Look first at the surface to be covered: one face of a fimbrial protein from Xylella fastidiosa, where an exposed loop lies beside a strand and a second loop carries both charged and greasy residues. The binder is a nanobody, a single antibody domain that reaches its target with three variable loops, CDR1 to CDR3, and here with part of its framework too. Every structure and every binding outcome discussed here is computed by a prediction model; none is measured. Numbering simply runs along each chain as shown.

The target reads: MSVAEADQGLISVRIDATQDKSMLPGVLGITPATDAASNVGIELVDVLNGNEHKIVFGQAIALGRTPVNASSTLQLPMRGRYIQTQTGKVGPGTANGTATFTVEYQ

The starting nanobody reads: QVQLVESGGGLVQAGGSLRLSCAASGSTSSIDYTGWYRQAPGKERELVAAISSSGGSTYYADSVKGRFTISRDNAKNTVYLQMNSLKPEDTAVYYCAALTKNYPRLYWGQGTQVTVSS

Predicted complex (target, then binder):
């Protein structure tokens, strides 16, 4: 163990993105364009502890505490995937998305 | 900027009923859909029901069809979830969320606990 636990700060990450209109949690909407794909969104998940968890946009994910007098690395493994968001045919086109993450220290 | 306040959660026996309320304030004219979600411990948050701002379109998850009813009162800017024939598997924290029309984003309430005892 590094220093005493009283010398540690909590690190968390909040992810924000444009929400797909299907209202599925963790599914970001693709960027509008004349050549954009239809009926598709981008699902974001974290893979903490080896299991996928859907991202809830706007809510913080705790990563852990770090020692104040030693460098350390905290990781948030993630996957993104395309999913069909409506029944029917997925339309061809571009399918780009943007998410913003904010690191919070307490 | 949309603020949501849920109420109506509590403890109920299986077979019982509860009505959840979600009061919206702020830029309420920007709301396109309002939905109820739930998240049990160790489970993913899932969409349970949703209603359009006009009230003309509704959605229900298969697990709650026929038992839950979503409705709205436009004068109060409030969306309700009537939950009937409750089962222990309905136990979860229930969250209200609003999807905005332009630049779509979900705004979340604080959550209300629903516990269904067997």
């Amino acid at each position: 163990m590094s220093v005493a636990e009283a010398d540690q700060g909590l690190i968390s990450v909040r992810i924000d993105a444009t929400q797909d209109k299907s209202m599925l949690p963790g599914v970001l909407g693709i960027t509008p364009a004349t050549d954009a794909a239809s009926n598709v969104g981008i699902e974001l998940v974290d893979v903490l502890n080896g299991n996928e968890h859907k991202i809830v946009f706007g809510q913080a994910i705790a990563l852990g505490r770090t020692p104040v007098n030693a460098s350390s690395t905290l990781q948030l493994p993630m996957r993104g995937r395309y999913i069909q968001t409506q029944t029917g045919k997925v339309g061809p086109g571009t399918a780009n998305g943007t998410a913003t993450f904010t690191v919070e220290y307490q | 900027q949309v603020q949501l306040v849920e109420s109506g959660g509590g403890l109920v026996q299986a077979g019982g009923s509860l009505r959840l309320s979600c009061a919206a304030s702020g830029s309420t004219s920007s709301i396109d859909y309002t939905g109820w979600y739930r998240q049990a411990p160790g489970k993913e948050r899932e969409l349970v029901a949703a209603i359009s701002s006009s009230g003309g379109s509704t959605y229900y998850a298969d697990s709650v069809k026929g038992r839950f009813t979503i409705s709205r009162d436009n004068a109060k800017n409030t969306v309700y979830l009537q939950m009937n024939s409750l089962k222990p598997e309905d136990t979860a924290v229930y969250y209200c969320a609003a999807l905005t029309k332009n630049y779509p984003r979900l705004y979340w309430g604080q959550g209300t606990q629903v516990t269904v005892s067997s």

In the starting model, the target's Met23 sits at the centre, touched by the binder's Tyr33 (CDR1), Tyr37 (framework) and Leu99 (CDR3). Further along CDR3, Pro104 and Leu106 lie against the target's Gln19, while Arg105 forms a salt bridge with its Asp16. The binder's framework residues Glu44, Arg45 and Trp108 cover the second loop, from the target's His53 to Gln59. Now let us change things, one mutant at a time, each built on the best design so far.

Could you kindly advise me whether Y33A weakens or strengthens the grip of this binder on the target? The model predicts that it strengthens it, so Ala33 is carried forward. Tyr33 in CDR1 lies against the target's Met23, and alanine only grazes that residue. A contact shrinks and the prediction still improves, so the contacts alone do not explain the gain; perhaps a small side chain simply fits better here.

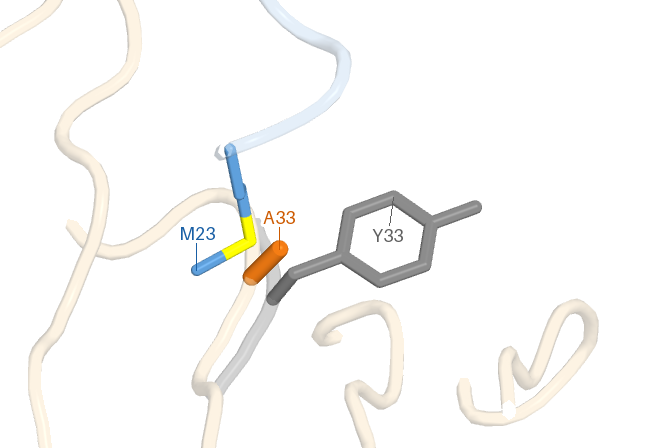
Y33A beside the target's Met23, with the old side chain in gray, the new one in orange and the target residue in blue. These views use one predicted model apiece and draw its polar contacts as dashes; the text follows the consensus of the predictions, so the two can differ.

Explain how A50H changes binding to the target. It is predicted to boost binding, and His50 joins the best design so far. Ala50, in CDR2, hardly reaches the target's Met23, whereas histidine lies firmly against it. The likely reason is size: the larger, aromatic ring covers more of the methionine.

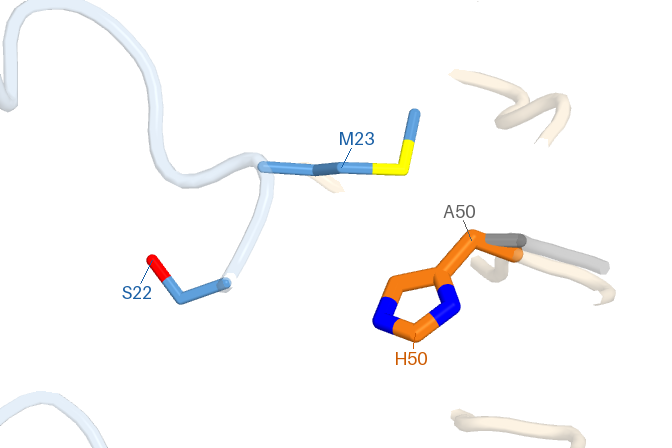
A50H in CDR2, with the target's Ser22 and Met23.

Now take the middle of the interface: does L99R help or hurt? It hurts, by a wide margin in the prediction, and Leu99 stays. Leu99 in CDR3 packs against the target's Gln19 and Met23. Arginine still touches both, reaches Lys21 as well, and its side chain hydrogen-bonds to the backbone of Gln19. But the backbone hydrogen bond between the binder's Pro104 and Gln19 disappears. More contacts, then, and a worse forecast, probably because a positive charge replaces a greasy side chain and lands beside the target's positive Lys21.

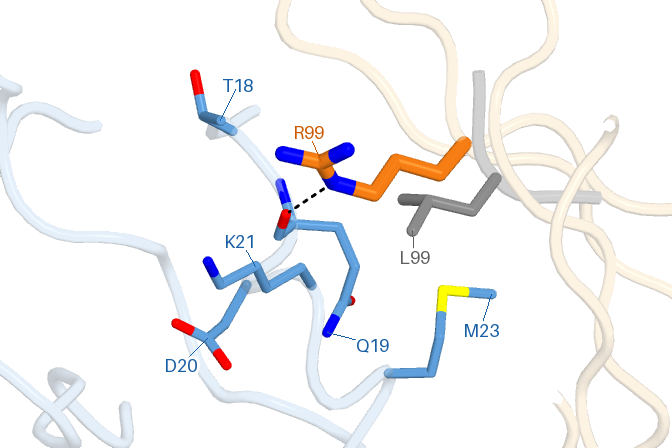
L99R in CDR3, with the target's Thr18, Gln19, Asp20, Lys21 and Met23.

Does binding survive G35L intact? No, it is predicted to weaken severely, and Gly35 remains. This glycine, in CDR1, barely meets the target's Met23. With leucine there, the model can no longer settle on a trustworthy placement of the binder, so there are no new contacts to read. A plausible inference is that the site has no room for a bulky side chain.

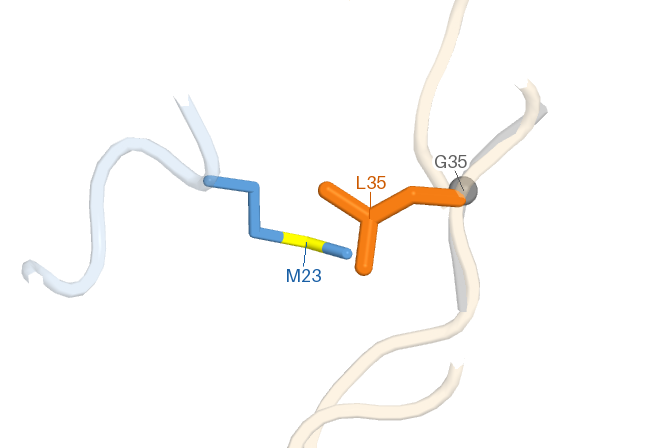
G35L, laid onto the earlier design's pose, with the target's Met23.

When you have a moment, I would like to know how the T34G variant compares with the best design so far in its affinity for the target. It falls far short, according to the model, and is set aside. Thr34 is Gly35's neighbour in CDR1 and only skims Met23 of the target, so there is little contact to lose. Yet the confident placement vanishes. The contacts do not explain this; glycine's extra flexibility may unsettle the loop.

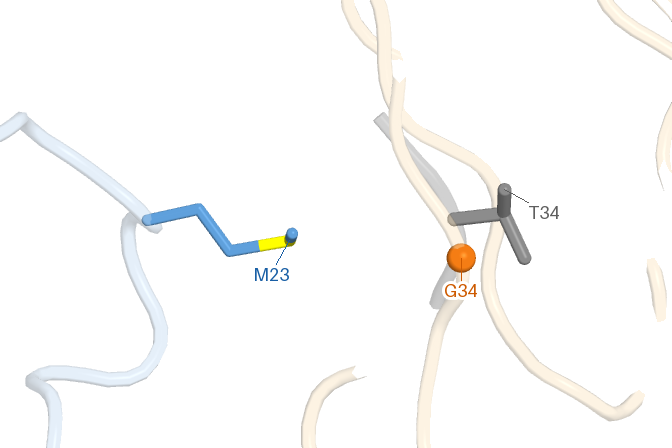
T34G in CDR1, with the target's Met23.

How does L106G change affinity for the target? It probably lowers it, and by a lot, so Leu106 is kept. Leu106 in CDR3 packs against the target's Gln19; glycine has no side chain to do so and only brushes Phe57. The disturbance spreads: the binder's Glu44 loses its packing on the target's Lys54, Arg45 loses Val56, and Pro104 loses its backbone hydrogen bond with Gln19. New contacts from the binder's Leu47 to the target's Leu24 and from Pro104 to Ala17 do not rescue the prediction. The missing greasy side chain is the likeliest cause.

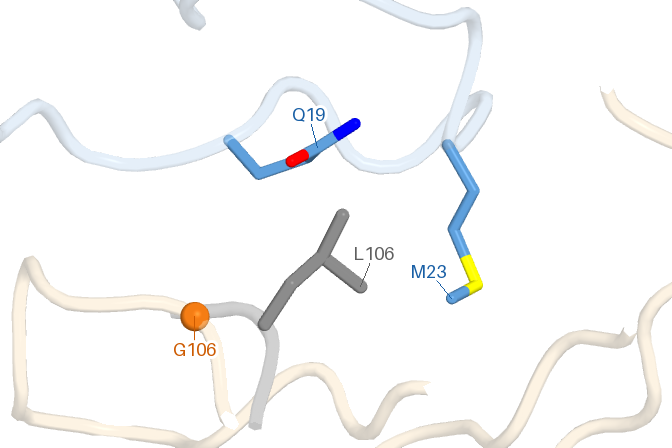
L106G in CDR3, with the target's Gln19 and Met23.

Could you kindly advise me whether A97V weakens or strengthens the grip on the target? It weakens it, the model predicts, so Ala97 stays. Ala97, at the start of CDR3, just grazes the target's Met23. Valine packs against it properly, and the binder's Leu106 now reaches Met23 too. What goes missing is the hydrogen bond from the binder's Arg45 to the target's Gln59. Perhaps that loss outweighs the extra greasy contact.

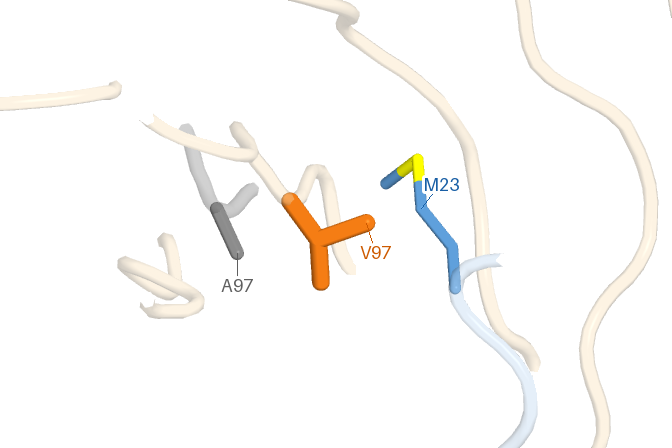
A97V in CDR3, with the target's Met23.

Next come three mutations together. Explain how T34V, R105K and L106I change binding to the target. Together they are predicted to boost it, and all three are carried forward. Val34 skims the target's Met23 just as threonine did. By this stage Arg105 only grazes the target's Asp16, Ala17 and Gln19, and lysine keeps just the touch on Asp16. Ile106 packs on Gln19 as leucine did, which fits one greasy side chain replacing another. The binder's Pro104 also gains packing on the target's Lys21. Nothing here tells us which mutation deserves the credit.

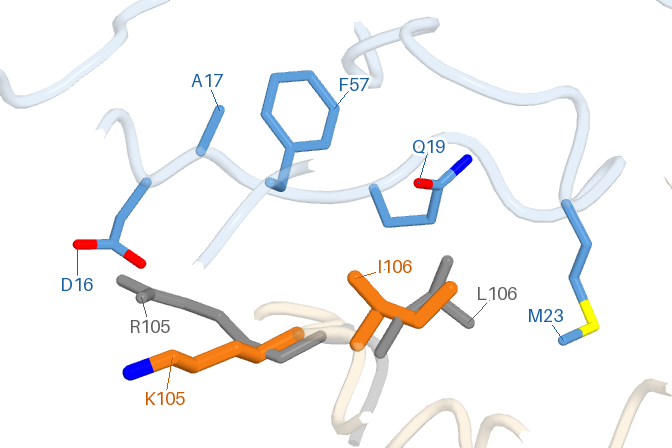
L106I and R105K in CDR3, with the target's Asp16, Ala17, Gln19, Met23 and Phe57.

Does N102D help or hurt? Neither; the predicted outcome is about the same, and Asn102 is retained. This CDR3 residue has no steady contact with the target, before or after. A new negative charge that touches nothing probably has little to act on.

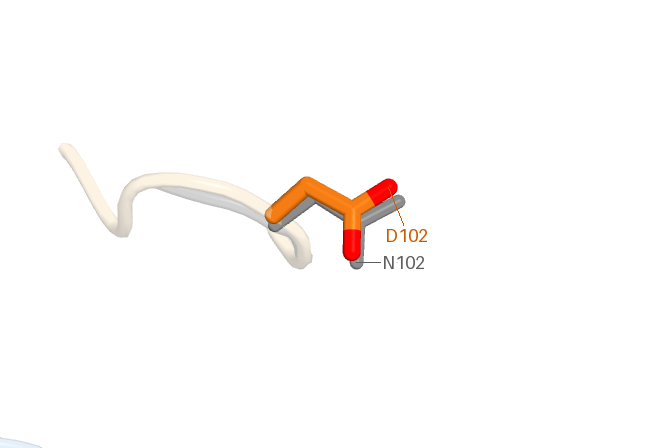
N102D in CDR3, where no target residue lies close enough to be drawn.

Does binding survive A33Y intact, now that the rest of the design has moved on? No, it is predicted to weaken drastically, and Ala33 stays. This mutant restores the original tyrosine in CDR1, which once packed on the target's Met23. Now the model finds no placement it can trust. One possible reason is crowding, since His50 already lies against the same methionine.

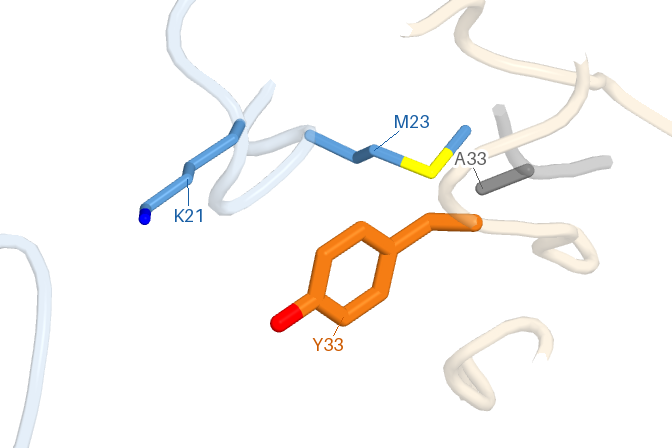
A33Y in CDR1, with the target's Lys21 and Met23.

When you have a moment, I would like to know how the variant carrying T28I, A33R and H50A compares with the best design so far in its affinity for the target. It is predicted to fall far short, and none of the three is kept. Residue 28 in CDR1 touches nothing steadily in either form. Arg33 packs on the target's Met23, while Ala50 gives up the packing His50 had there. The binder's Pro104 also loses its contact with the target's Lys21. Exchanging an aromatic ring for a charged chain beside methionine may be a poor bargain, but the three effects cannot be separated.

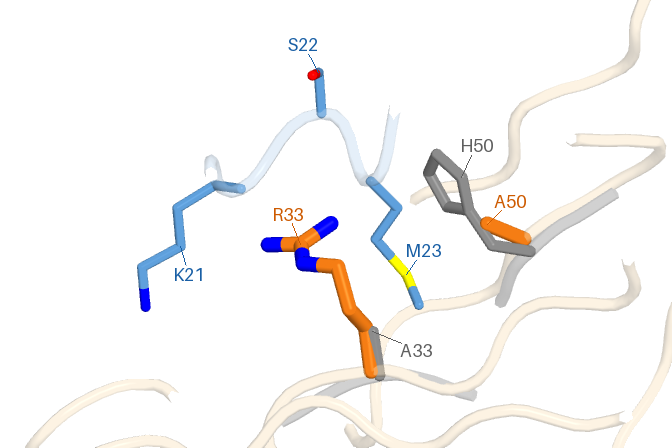
H50A and A33R, with the target's Lys21, Ser22 and Met23.

How does the trio V34T, H50A and I106L change affinity for the target? It probably lowers it greatly, so Val34, His50 and Ile106 remain. All three mutations return to starting residues. Thr34 still skims the target's Met23, and Leu106 still packs on Gln19. The visible losses are His50's packing on Met23 and Pro104's packing on Lys21. Losing the histidine's ring is a reasonable suspect, though the bundle does not prove it.

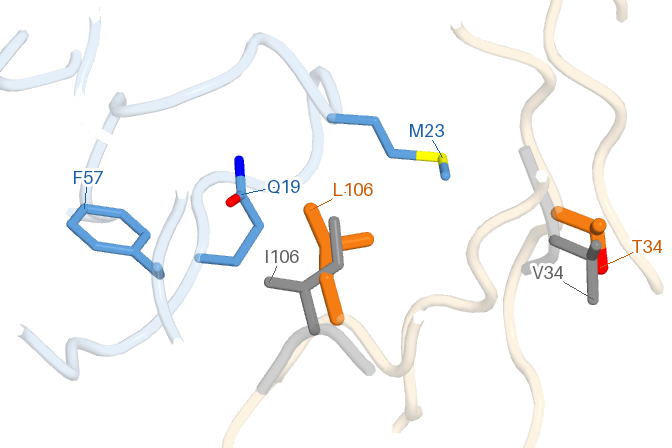
I106L and V34T, with the target's Gln19, Met23 and Phe57.

Could you kindly advise me whether V34N, K105N and I106L, made together, weaken or strengthen the grip on the target? They strengthen it, by the model's reckoning, and all three are carried forward. Asn34 only skims Met23, and Leu106 keeps its packing on Gln19. The striking change is at 105: lysine merely grazed the target's Asp16, whereas asparagine packs on Thr18 and Gln19 and its side chain hydrogen-bonds to the backbone of Gln19. Nearby, the binder's Tyr103 now hydrogen-bonds to the backbone of Asp16 and packs on Ala17 and Thr18. Pro104 pays for this, losing its packing on Thr18 and Lys21 and its backbone hydrogen bond with Gln19. A short polar side chain seems to suit position 105, but the credit belongs to the group.

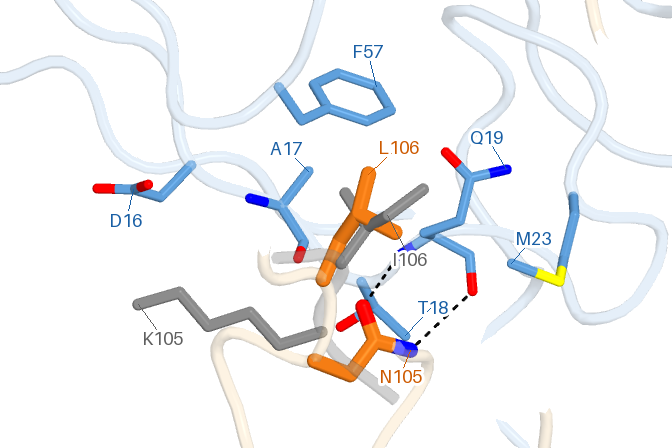
I106L and K105N in CDR3, with the target's Asp16, Ala17, Thr18, Gln19, Met23 and Phe57.

Explain how H50R, Y103W and P104A together change binding to the target. They are predicted to erode it badly, and the best design so far stands. Arg50 actually holds on well, keeping the hydrogen bond to the backbone of the target's Ser22 and packing on Ser22 and Met23. The trouble shows in CDR3. Tyr103 had hydrogen-bonded to Asp16 and Thr100 and packed along Ala17, Thr18, Thr98 and Thr100; tryptophan only grazes Thr18. Asn105 loses its contacts with Thr18 and Gln19 as well. Ala104 packs on Thr18 and regains the backbone hydrogen bond with Gln19, which is not enough. Tryptophan lacks tyrosine's hydroxyl, which may matter on this polar strand, but the mutations came together.

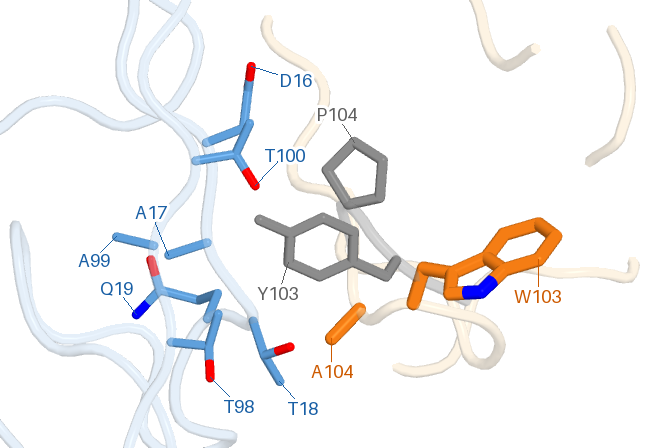
Y103W and P104A in CDR3, with the target's Asp16, Ala17, Thr18, Gln19, Thr98, Ala99 and Thr100.

Do A33T, Y103H and N105E help or hurt? They hurt, and the predicted loss is large, so all three are dropped. Thr33 packs on the target's Met23, but His103 keeps no steady contact at all, and Glu105 only grazes Ala17 where asparagine had held Thr18 and Gln19. His50 also loses its hydrogen bond to Ser22. Pro104 regains Thr18 and the backbone hydrogen bond with Gln19, and Leu106 reaches Met23, without rescuing the forecast. A negative charge near the target's Asp16 may be unwelcome, though no single mutation can be blamed.

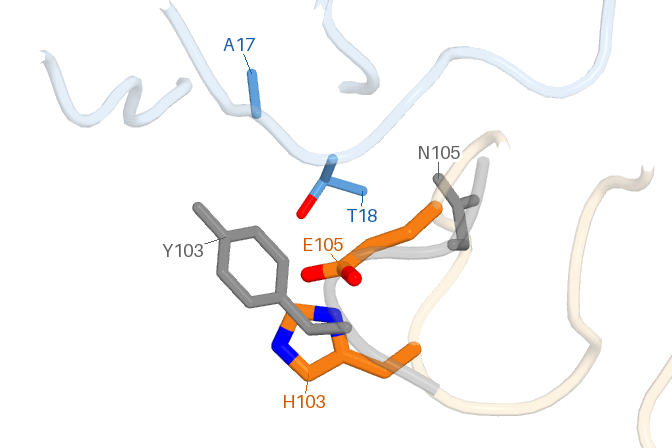
Y103H and N105E in CDR3, with the old binder laid onto the new pose and the target's Ala17 and Thr18.

Does binding survive G35F intact? No, it is predicted to weaken severely, and Gly35 stays. Here again is the CDR1 glycine that only grazes the target's Met23, and with phenylalanine the model loses any dependable placement. As with leucine, the side chain is probably too large for the site.

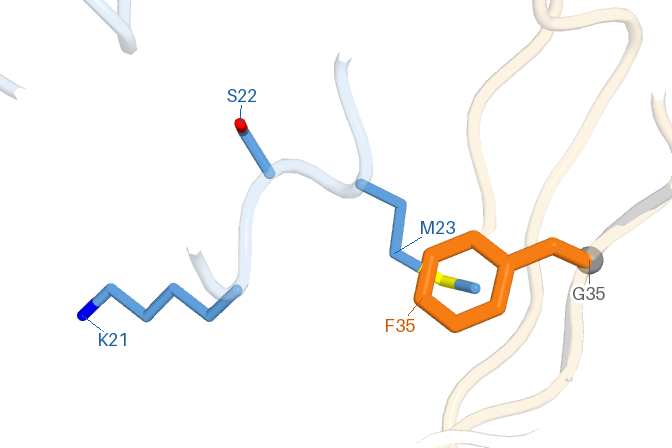
G35F, laid onto the earlier design's pose, with the target's Lys21, Ser22 and Met23.

When you have a moment, I would like to know how the variant with G35S, H50N and L106A compares with the best design so far in its affinity for the target. It falls far short in the prediction, and none of it is kept. Before the change, His50 packs on the target's Met23 and hydrogen-bonds to the backbone of Ser22, while Leu106 packs on Gln19. Afterwards the binder has no reliable placement, so no contacts can be compared. Two smaller side chains at contact positions may offer too little cover, but the serine at 35 could equally be at fault.

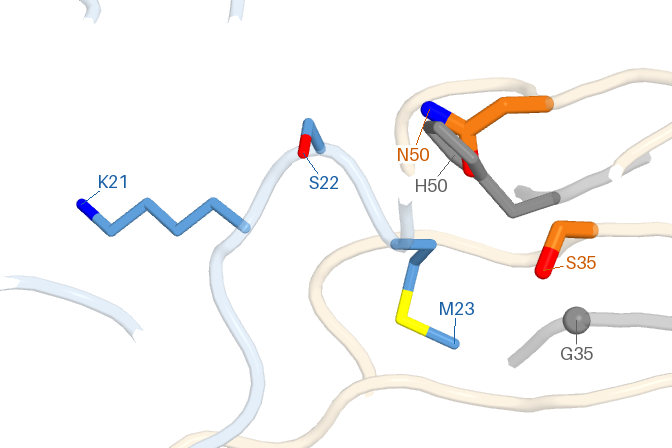
H50N and G35S, with the target's Lys21, Ser22 and Met23.

How do A33V, N105L and L106Y change affinity for the target? They probably lower it greatly, and the best design so far is left unchanged. Ala33 skims the target's Met23, Asn105 holds Thr18 and Gln19, and Leu106 packs on Gln19. With all three replaced, the model again cannot place the binder with confidence. Leucine cannot make asparagine's side-chain hydrogen bond, which may contribute, but the bundle hides each mutation's share.

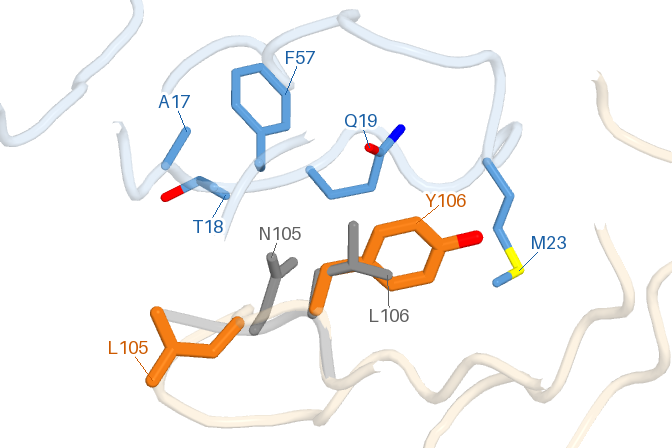
L106Y and N105L, laid onto the earlier design's pose, with the target's Ala17, Thr18, Gln19, Met23 and Phe57.

So the best design overall is the one that carries Y33A, T34N, A50H and R105N relative to the start, with leucine back at 106. It is predicted to bind far better than the starting nanobody, and the model is confident of its interface.

The final nanobody reads: QVQLVESGGGLVQAGGSLRLSCAASGSTSSIDANGWYRQAPGKERELVAHISSSGGSTYYADSVKGRFTISRDNAKNTVYLQMNSLKPEDTAVYYCAALTKNYPNLYWGQGTQVTVSS

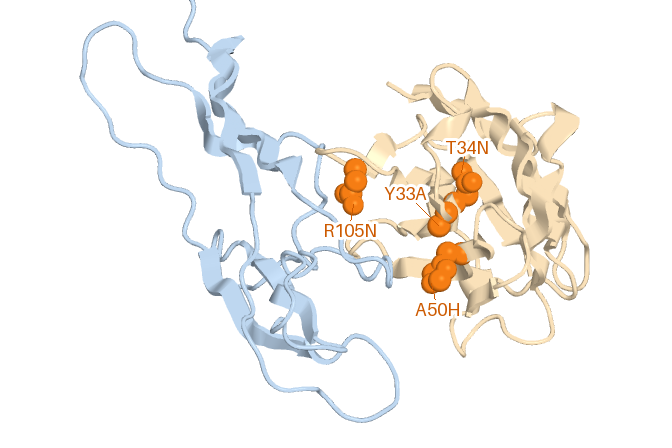
The whole final complex, target in pale blue and binder in pale orange, with the side chains that differ from the start as orange spheres.

What, then, does this target want from a binder? Around its Met23, the predictions favor a greasy residue at 99, where arginine fails on its own, and histidine at 50, the one position where a single mutation adds a clear contact and improves the forecast. They favor small residues nearby: alanine at 33 and 97, and glycine at 35, where leucine and phenylalanine each fail alone. Position 34 should not be glycine; valine and asparagine both appear in improved groups. Along the target's Asp16 to Gln19, and across to Thr100, the final model relies on Tyr103 and Asn105, with leucine or isoleucine at 106. Glycine at 106 is costly by itself. Replacements at 103, and glutamate or leucine at 105, appear only in failing groups, so avoiding them is sensible but less certain. On the target's second loop, the framework residues Glu44, Arg45 and Trp108 carry the contact; they are never mutated here, so keeping them is prudence rather than a tested lesson. And notice the broader point: a mutation that adds contacts can still lower the prediction, so ask what kind of contact is gained, and what is lost elsewhere to pay for it.